Side chains at the interface of a minibinder for CJA_3807

The starting design was an 80-residue minibinder modelled against the UPF0225 protein CJA_3807 from Pseudomonadota.

Target sequence: MNNLLCPCGSRLNYSICCQPLHQGTPAANPEALMRSRYSAFVLRLGDYLLQSWHSSTRPISLSLENSPDWRGLQVLSASQQQDHGKVHFRAVYREGTHWGFLQEESDFVREQGHWYYLHGTTREGQLKPGRNDPCLCGSGRKFKLCCG

Starting design: GEKIIYLEFLDGEIVEVSERRAKFMWHFLFAELARKVKEMGFEEEERVKELLEILRSAKDFDTFEKAYRELVAVLKKLKQ

A model of the two together, with the target as the first chain:
């Protein structure tokens, strides 16, 4: 059964989107790595998150106990210059009856053919979607017909 | 209900966050500080090295929060 959509919001099935990266295929670019890391947060793949984290900024361990209920990812911009990459994204989550977001301008580096997450400027905020607004998850459906 | 904490970022912004959200942001806050220490050229300062190691190896949020706040303060002072 290969029809489960990838959590990253690419609209591709997981098996042909982020799963190969979770299984060892190098990400082709910084956006692909960032999407695979978001999917890993959703799927709670802590080892993948640590392995894809550059050693200069990597925590010794990663607790996903307090991970939000991730409901969507929006890539706002992505760029690459040689072995350096930047991705600006917003990840939305639900917490009880409220919605929030984490937004980050992330830096990535490629070393020996592999992209790594370095760090970013991460900020948090709250969202109040209207019933007829496009859903926060990025499906393209109205909020009331999707996550509302 | 949930405890609210105040986080000061290196740019001086102060953000009120729930403790639960701060505990999740923990790892990203470390990554941001580690990079900024390198960019500022203070990675060889003894107290900075000590605080970064505490942040990297922390197993609980209270330990992390104390070291985080101290490192931000140290970096602001060194920048002056």
């Amino acid at each position: 059964m290969n029809n489960l959509l990838c959590p990253c919001g690419s609209r591709l099935n997981y098996s042909i989107c982020c799963q190969p990266l979770h299984q060892g295929t190098p990400a082709a670019n910084p956006e692909a790595l960032m999407r695979s890391r978001y999917s890993a947060f959703v799927l709670r793949l802590g080892d993948y998150l640590l392995q894809s984290w550059h050693s200069s900024t990597r925590p010794i361990s990663l607790s996903l106990e307090n991970s939000p209920d991730w409901r969507g990812l929006q890539v706002l911009s992505a760029s690459q210059q040689q072995d350096h990459g930047k991705v600006h994204f917003r990840a939305v989550y639900r917490e009880g009856t409220h919605w929030g977001f984490l937004q980050e301008e992330s830096d990535f580096v490629r070393e020996q053919g592999h992209w790594y997450y370095l760090h970013g400027t991460t900020r948090e905020g709250q969202l109040k979607p209207g019933r007829n607004d496009p859903c926060l998850c990025g499906s393209g459906r109205k909020f009331k017909l999707c996550c509302g | 209900g949930e405890k609210i904490i105040y986080l000061e970022f290196l740019d001086g912004e102060i953000v009120e966050v729930s403790e639960r959200r701060a505990k999740f942001m923990w790892h990203f806050l470390f990554a941001e500080l580690a990079r900024k220490v390198k960019e500022m050229g203070f990675e060889e300062e003894e107290r900075v090295k000590e605080l970064l190691e505490i942040l990297r190896s922390a197993k609980d949020f209270d330990t992390f929060e104390k070291a985080y706040r101290e490192l931000v303060a140290v970096l602001k002072k060194l920048k002056q």

Binder helix 1 supplied most of the contacts, setting F24, H27 and F28 against a largely aromatic surface that included target F41, W53, W70 and Y117. Binder E13 and R21 formed salt bridges, and binder R56, in helix 2, lay against a target loop. All structures and changes in binding described here came from computation, not experiment. Each design was made from, and compared with, the best so far, called the reference. Edits always name binder residues.

1. F30E put a carboxylate in place of a helix 1 ring that rested on target T57. The design ranked lower than the start, and could not be placed on the target with confidence. Trading a nonpolar contact for a charge probably suited this site poorly.

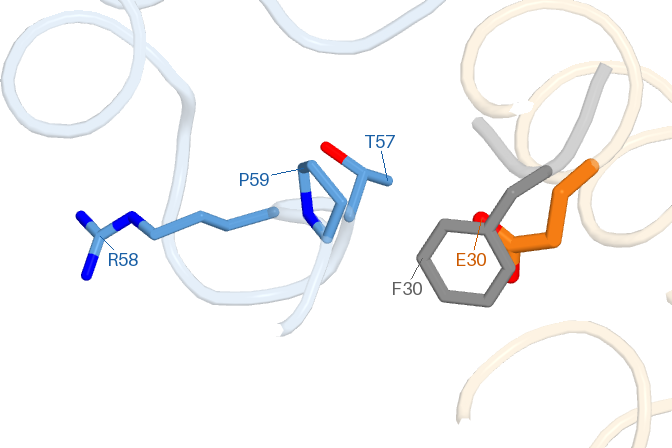
F30E near target T57, R58 and P59, with the old side chain in gray, the new one in orange and target residues in blue. In every panel, a dashed line is a polar contact in that particular model; the text goes by what most predictions agree on, which may be fewer bonds.

2. R20N shortened a loop residue that lay against target N66. The predicted effect was neutral, and the reference stayed. Asparagine only grazed target N66 and E95, and binder R21 lost its hydrogen bond to the target N66 backbone, suggesting that these contacts mattered little.

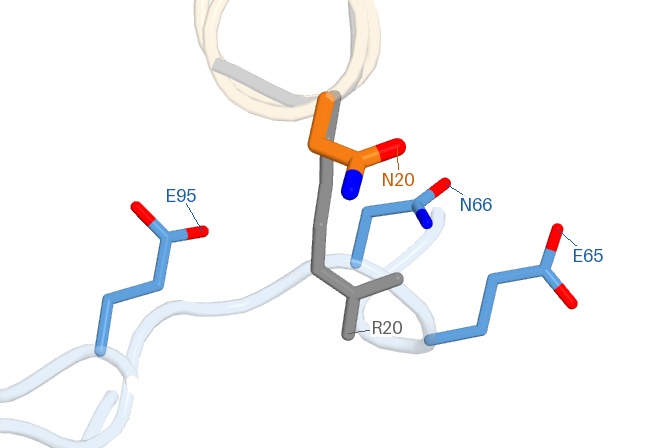
R20N beside target E65, N66 and E95.

3. E13N altered the strand 2 glutamate that formed a salt bridge with target R123. By the model, this design was less likely to bind. No reliable complex emerged, leaving the cause uncertain: besides being uncharged, asparagine is shorter and generally less suited to strands.

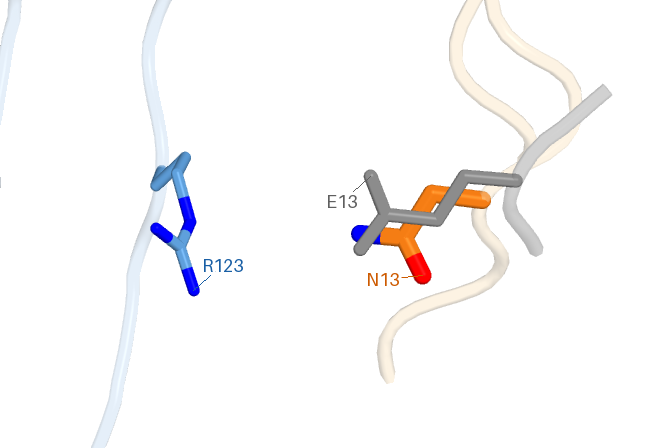
E13N with target R123.

4. H27W enlarged a helix 1 residue that touched target W53, P59 and L62 and hydrogen-bonded to the backbone of target S63. It underperformed in silico, with no dependable binding arrangement. The indole may have been too bulky for the space that histidine occupied.

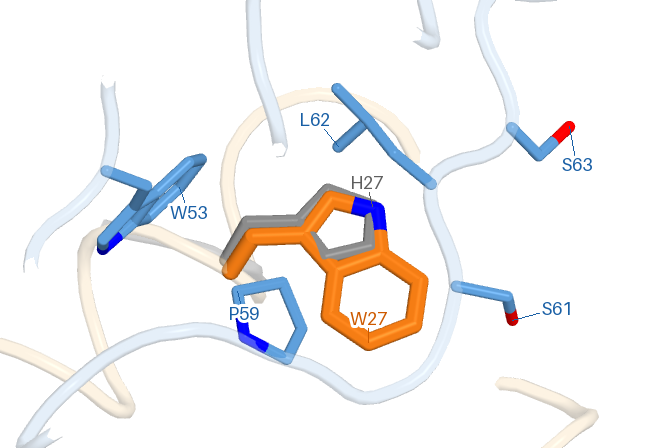
H27W among target W53, P59, S61, L62 and S63.

5. W26M replaced a helix 1 tryptophan that had no consistent contact with the target. The predicted effect was positive, and this became the reference. Methionine made no lasting contact either, while binder H27 lost touch with target W53 and binder R56 lost its backbone hydrogen bond to target I60. The contacts did not explain the gain.

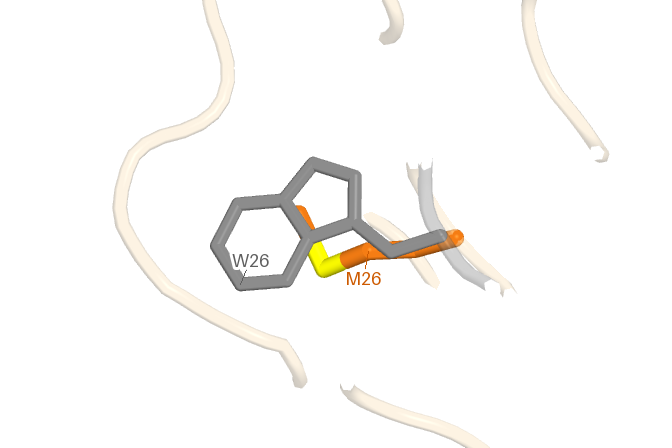
W26M, with no target residue near enough to be drawn.

6. E13Q put an amide on the residue paired with target R123. It ranked level with the reference and was not kept. Glutamine only brushed R123, so the salt bridge appeared dispensable. Length or strand preference may better explain the E13N result, although the two designs had different references.

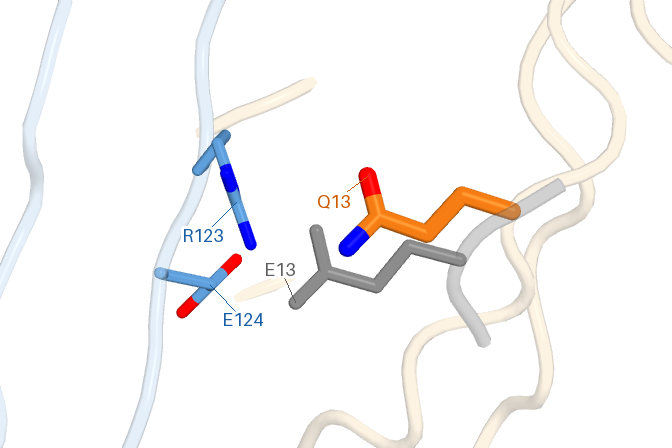
E13Q next to target R123 and E124.

7. K23N changed a helix 1 lysine that only skimmed target N66. The design outperformed the reference in silico and replaced it. Asparagine had no regular partner, but binder R21 gained a hydrogen bond to target Y93 and a salt bridge to target E124, and binder M25 met target L102. Binder D11 and E13 lost their salt bridges to target R123. The benefit may have come from a small shift in how the binder sat.

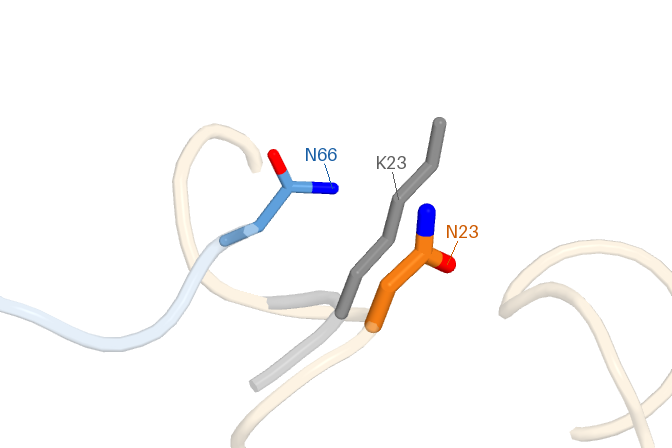
K23N near target N66.

8. S18N and F30L were made together: the strand 2 serine lightly touched target E124, and the phenylalanine leaned on target T57. The predicted effect was strongly negative. Binder N18 stayed at the margin, L30 scarcely reached target P59, and binder M25 and R56 lost their packing on target L102 and P59, respectively. Loss of the ring was a plausible cause, given F30E, but neither edit was tested alone.

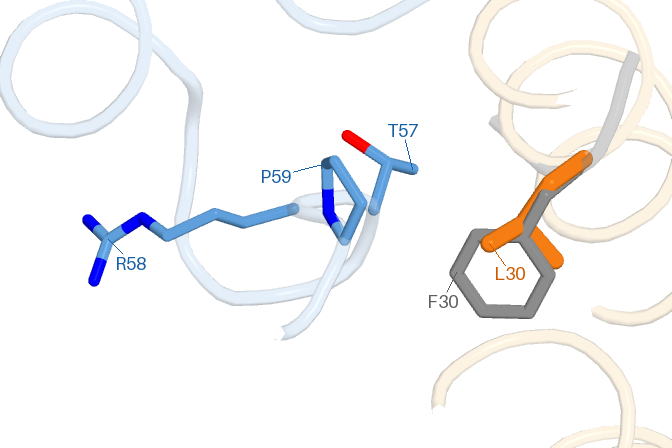
F30L alongside target T57, R58 and P59.

9. R35Q removed the charge from a helix 1 residue lying against target H119. This design ranked higher and was carried forward. Glutamine kept that contact and added target L118. A shorter, neutral side chain probably fitted better beside the leucine and histidine.

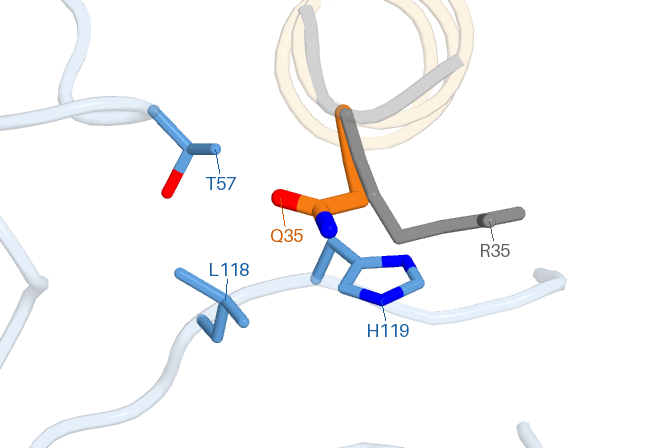
R35Q with target T57, L118 and H119.

10. E16R came with R56F. Binder E16, in strand 2, hardly reached target E124, whereas R56 lay on target P59 and I60 and hydrogen-bonded to the target backbone at S55, R58 and I60. The model made the pair far less likely to bind. Binder R16 made only glancing contacts, F56 retained just the packing on I60, and binder H27 and F30 also lost contacts with that target loop. Phenylalanine's side chain cannot donate hydrogen bonds, a likely cost, though the charge reversal may have contributed.

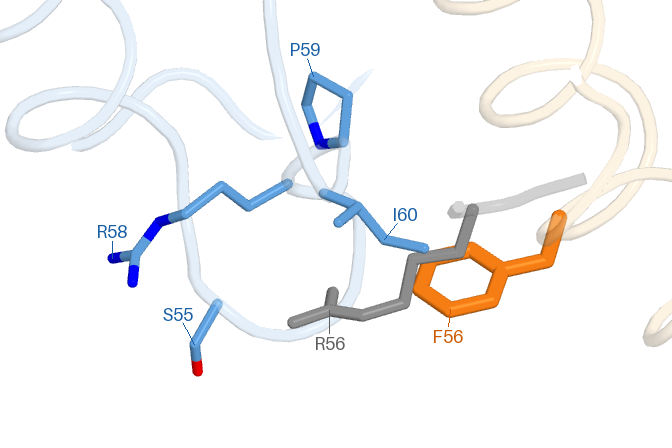
R56F against target S55, R58, P59 and I60.

11. M25L and Q35S changed two helix 1 residues, the first touching target L102 and T122, the second target L118 and H119. The ranking was about the same, so neither was retained. Leucine met target L102 and E124, serine kept only target H119, and binder S18 gained a hydrogen bond to target E124. Both replacements seemed tolerated, unless opposing effects cancelled.

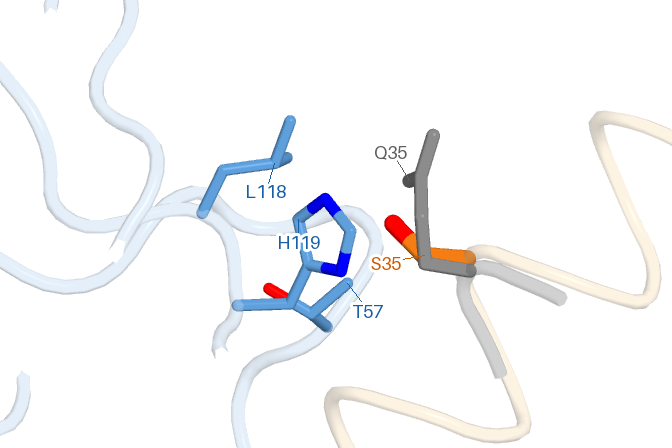
Q35S beside target T57, L118 and H119.

12. V15K, in strand 2, and L75V, in helix 3, changed residues with no persistent target contact. Together they outperformed the reference in silico, and both were kept. Lysine lightly touched target T121 and T122, while the new valine still had no target partner. Such slight contacts gave no clear explanation, and neither edit could be credited separately.

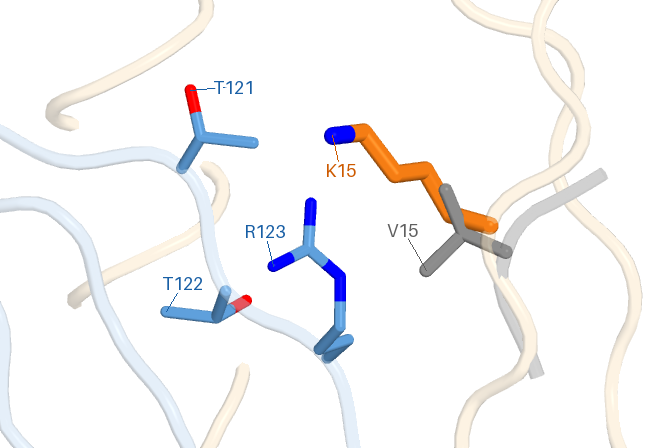
V15K near target T121, T122 and R123.

13. A34L added bulk in helix 1, where alanine just reached target S56 and T57. The predicted effect was negative. Leucine settled on target T57, but binder F30 lost that contact, Q35 lost target L118, and binder R56 lost its backbone bond to target I60. The larger side chain probably crowded its neighbours out of position.

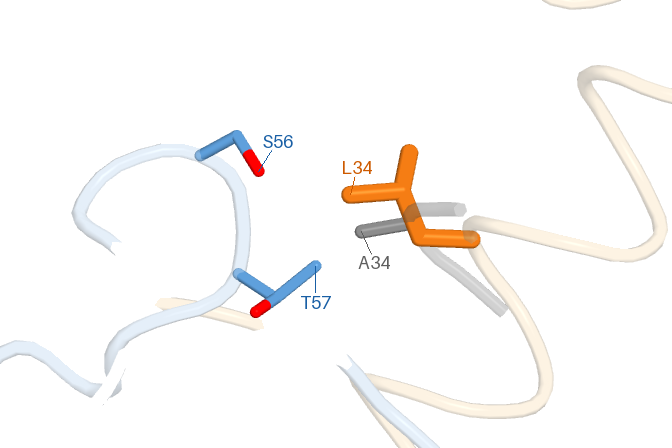
A34L next to target S56 and T57.

14. Q35R restored arginine where glutamine lay against target L118 and H119. The design ranked far lower. Arginine touched the same residues, so contacts alone did not account for the drop. Read with designs 9 and 11, it suggested that the site disfavoured arginine's length or charge.

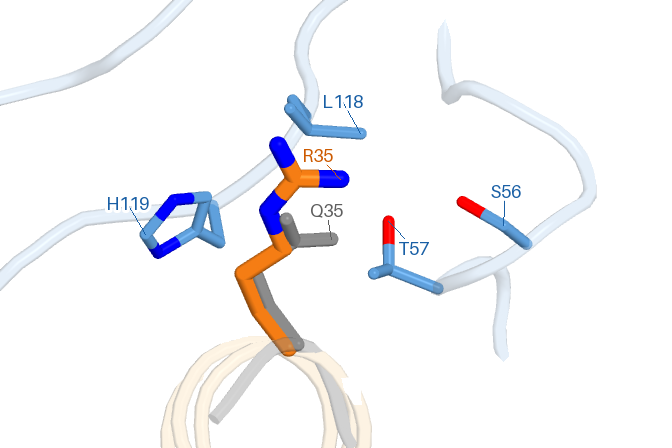
Q35R among target S56, T57, L118 and H119.

15. R21V replaced the loop arginine that rested on target P68 and Y93, hydrogen-bonded to Y93 and paired with target E95 and E124. Binding was less likely, by the model. Valine kept only the packing on Y93. New contacts from binder S18 and R20 apparently could not make up for the lost polar network.

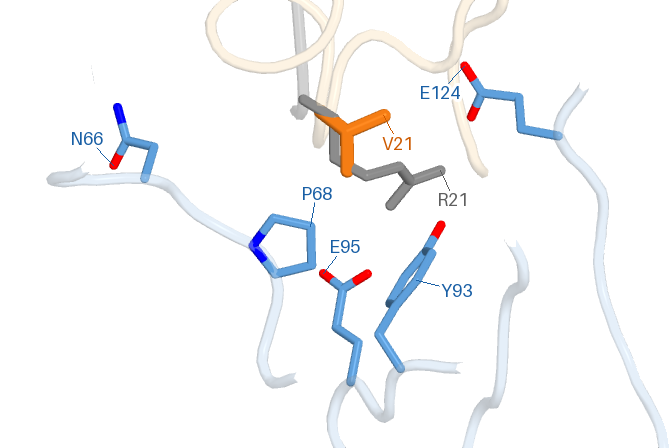
R21V with target N66, P68, Y93, E95 and E124.

16. S18E was combined with F28L. The serine grazed target E124, and the helix 1 ring nestled against target F41, W53 and Y117. The combination underperformed in silico. Glutamate sat near the like charges of target E95 and E124, while leucine touched target Y117 and T122 but lost F41 and W53. Repulsion, poorer aromatic packing or both could have been responsible.

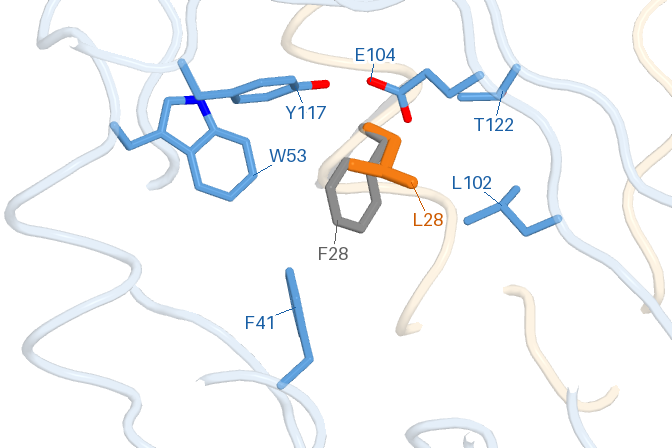
F28L amid target F41, W53, L102, E104, Y117 and T122.

17. R20K and R47K exchanged two arginines for lysine. The first now formed a salt bridge with target E95, and the second, in helix 2, had no stable target contact. The predicted effect was neutral, and the reference stood. Binder K20 preserved the bridge and K47 stayed out of the interface, so either positive residue seemed adequate.

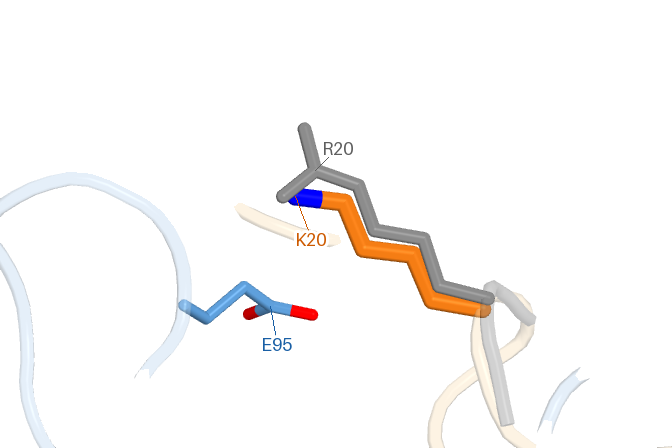
R20K facing target E95.

The best overall was design 12, which carried V15K, K23N, W26M, R35Q and L75V. It ranked far higher than the start, and its interface was predicted with confidence.

Final design: GEKIIYLEFLDGEIKEVSERRANFMMHFLFAELAQKVKEMGFEEEERVKELLEILRSAKDFDTFEKAYRELVAVVKKLKQ

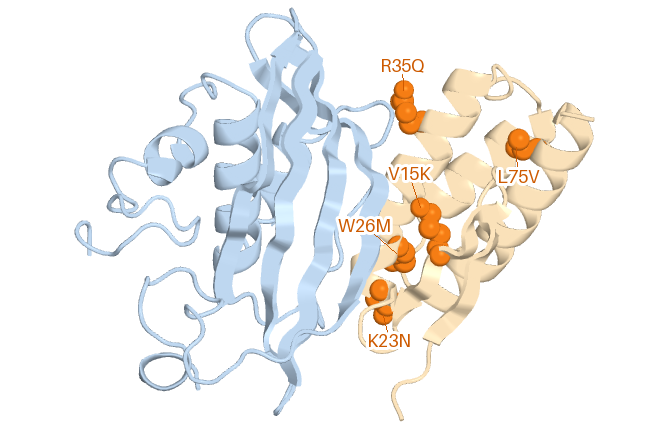
The final complex, with the target in pale blue, the binder in pale orange and side chains that differ from the start as orange spheres.

For this target, the predictions favoured a binder helix bearing aromatic rings: F24 against target F41, P68 and W70, F28 against target F41, W53 and Y117, and F30 against target T57 and R58. Of these, F24 was never varied and F28 was changed only in a pair. The same helix did best with histidine at 27 reaching the target S63 backbone, a small residue at 34 and a neutral polar one at 35. Methionine at 26 and asparagine at 23 were preferred despite lacking steady contacts.

Beside the helix, the predictions favoured binder R21 at the acidic patch of target E95 and E124 and, less certainly, binder R56 along the target backbone at R58 and I60. They argued against extra bulk at binder positions 27 and 34, glutamate at 30, arginine at 35, asparagine at 13 and possibly a negative charge at 18, next to the acidic patch.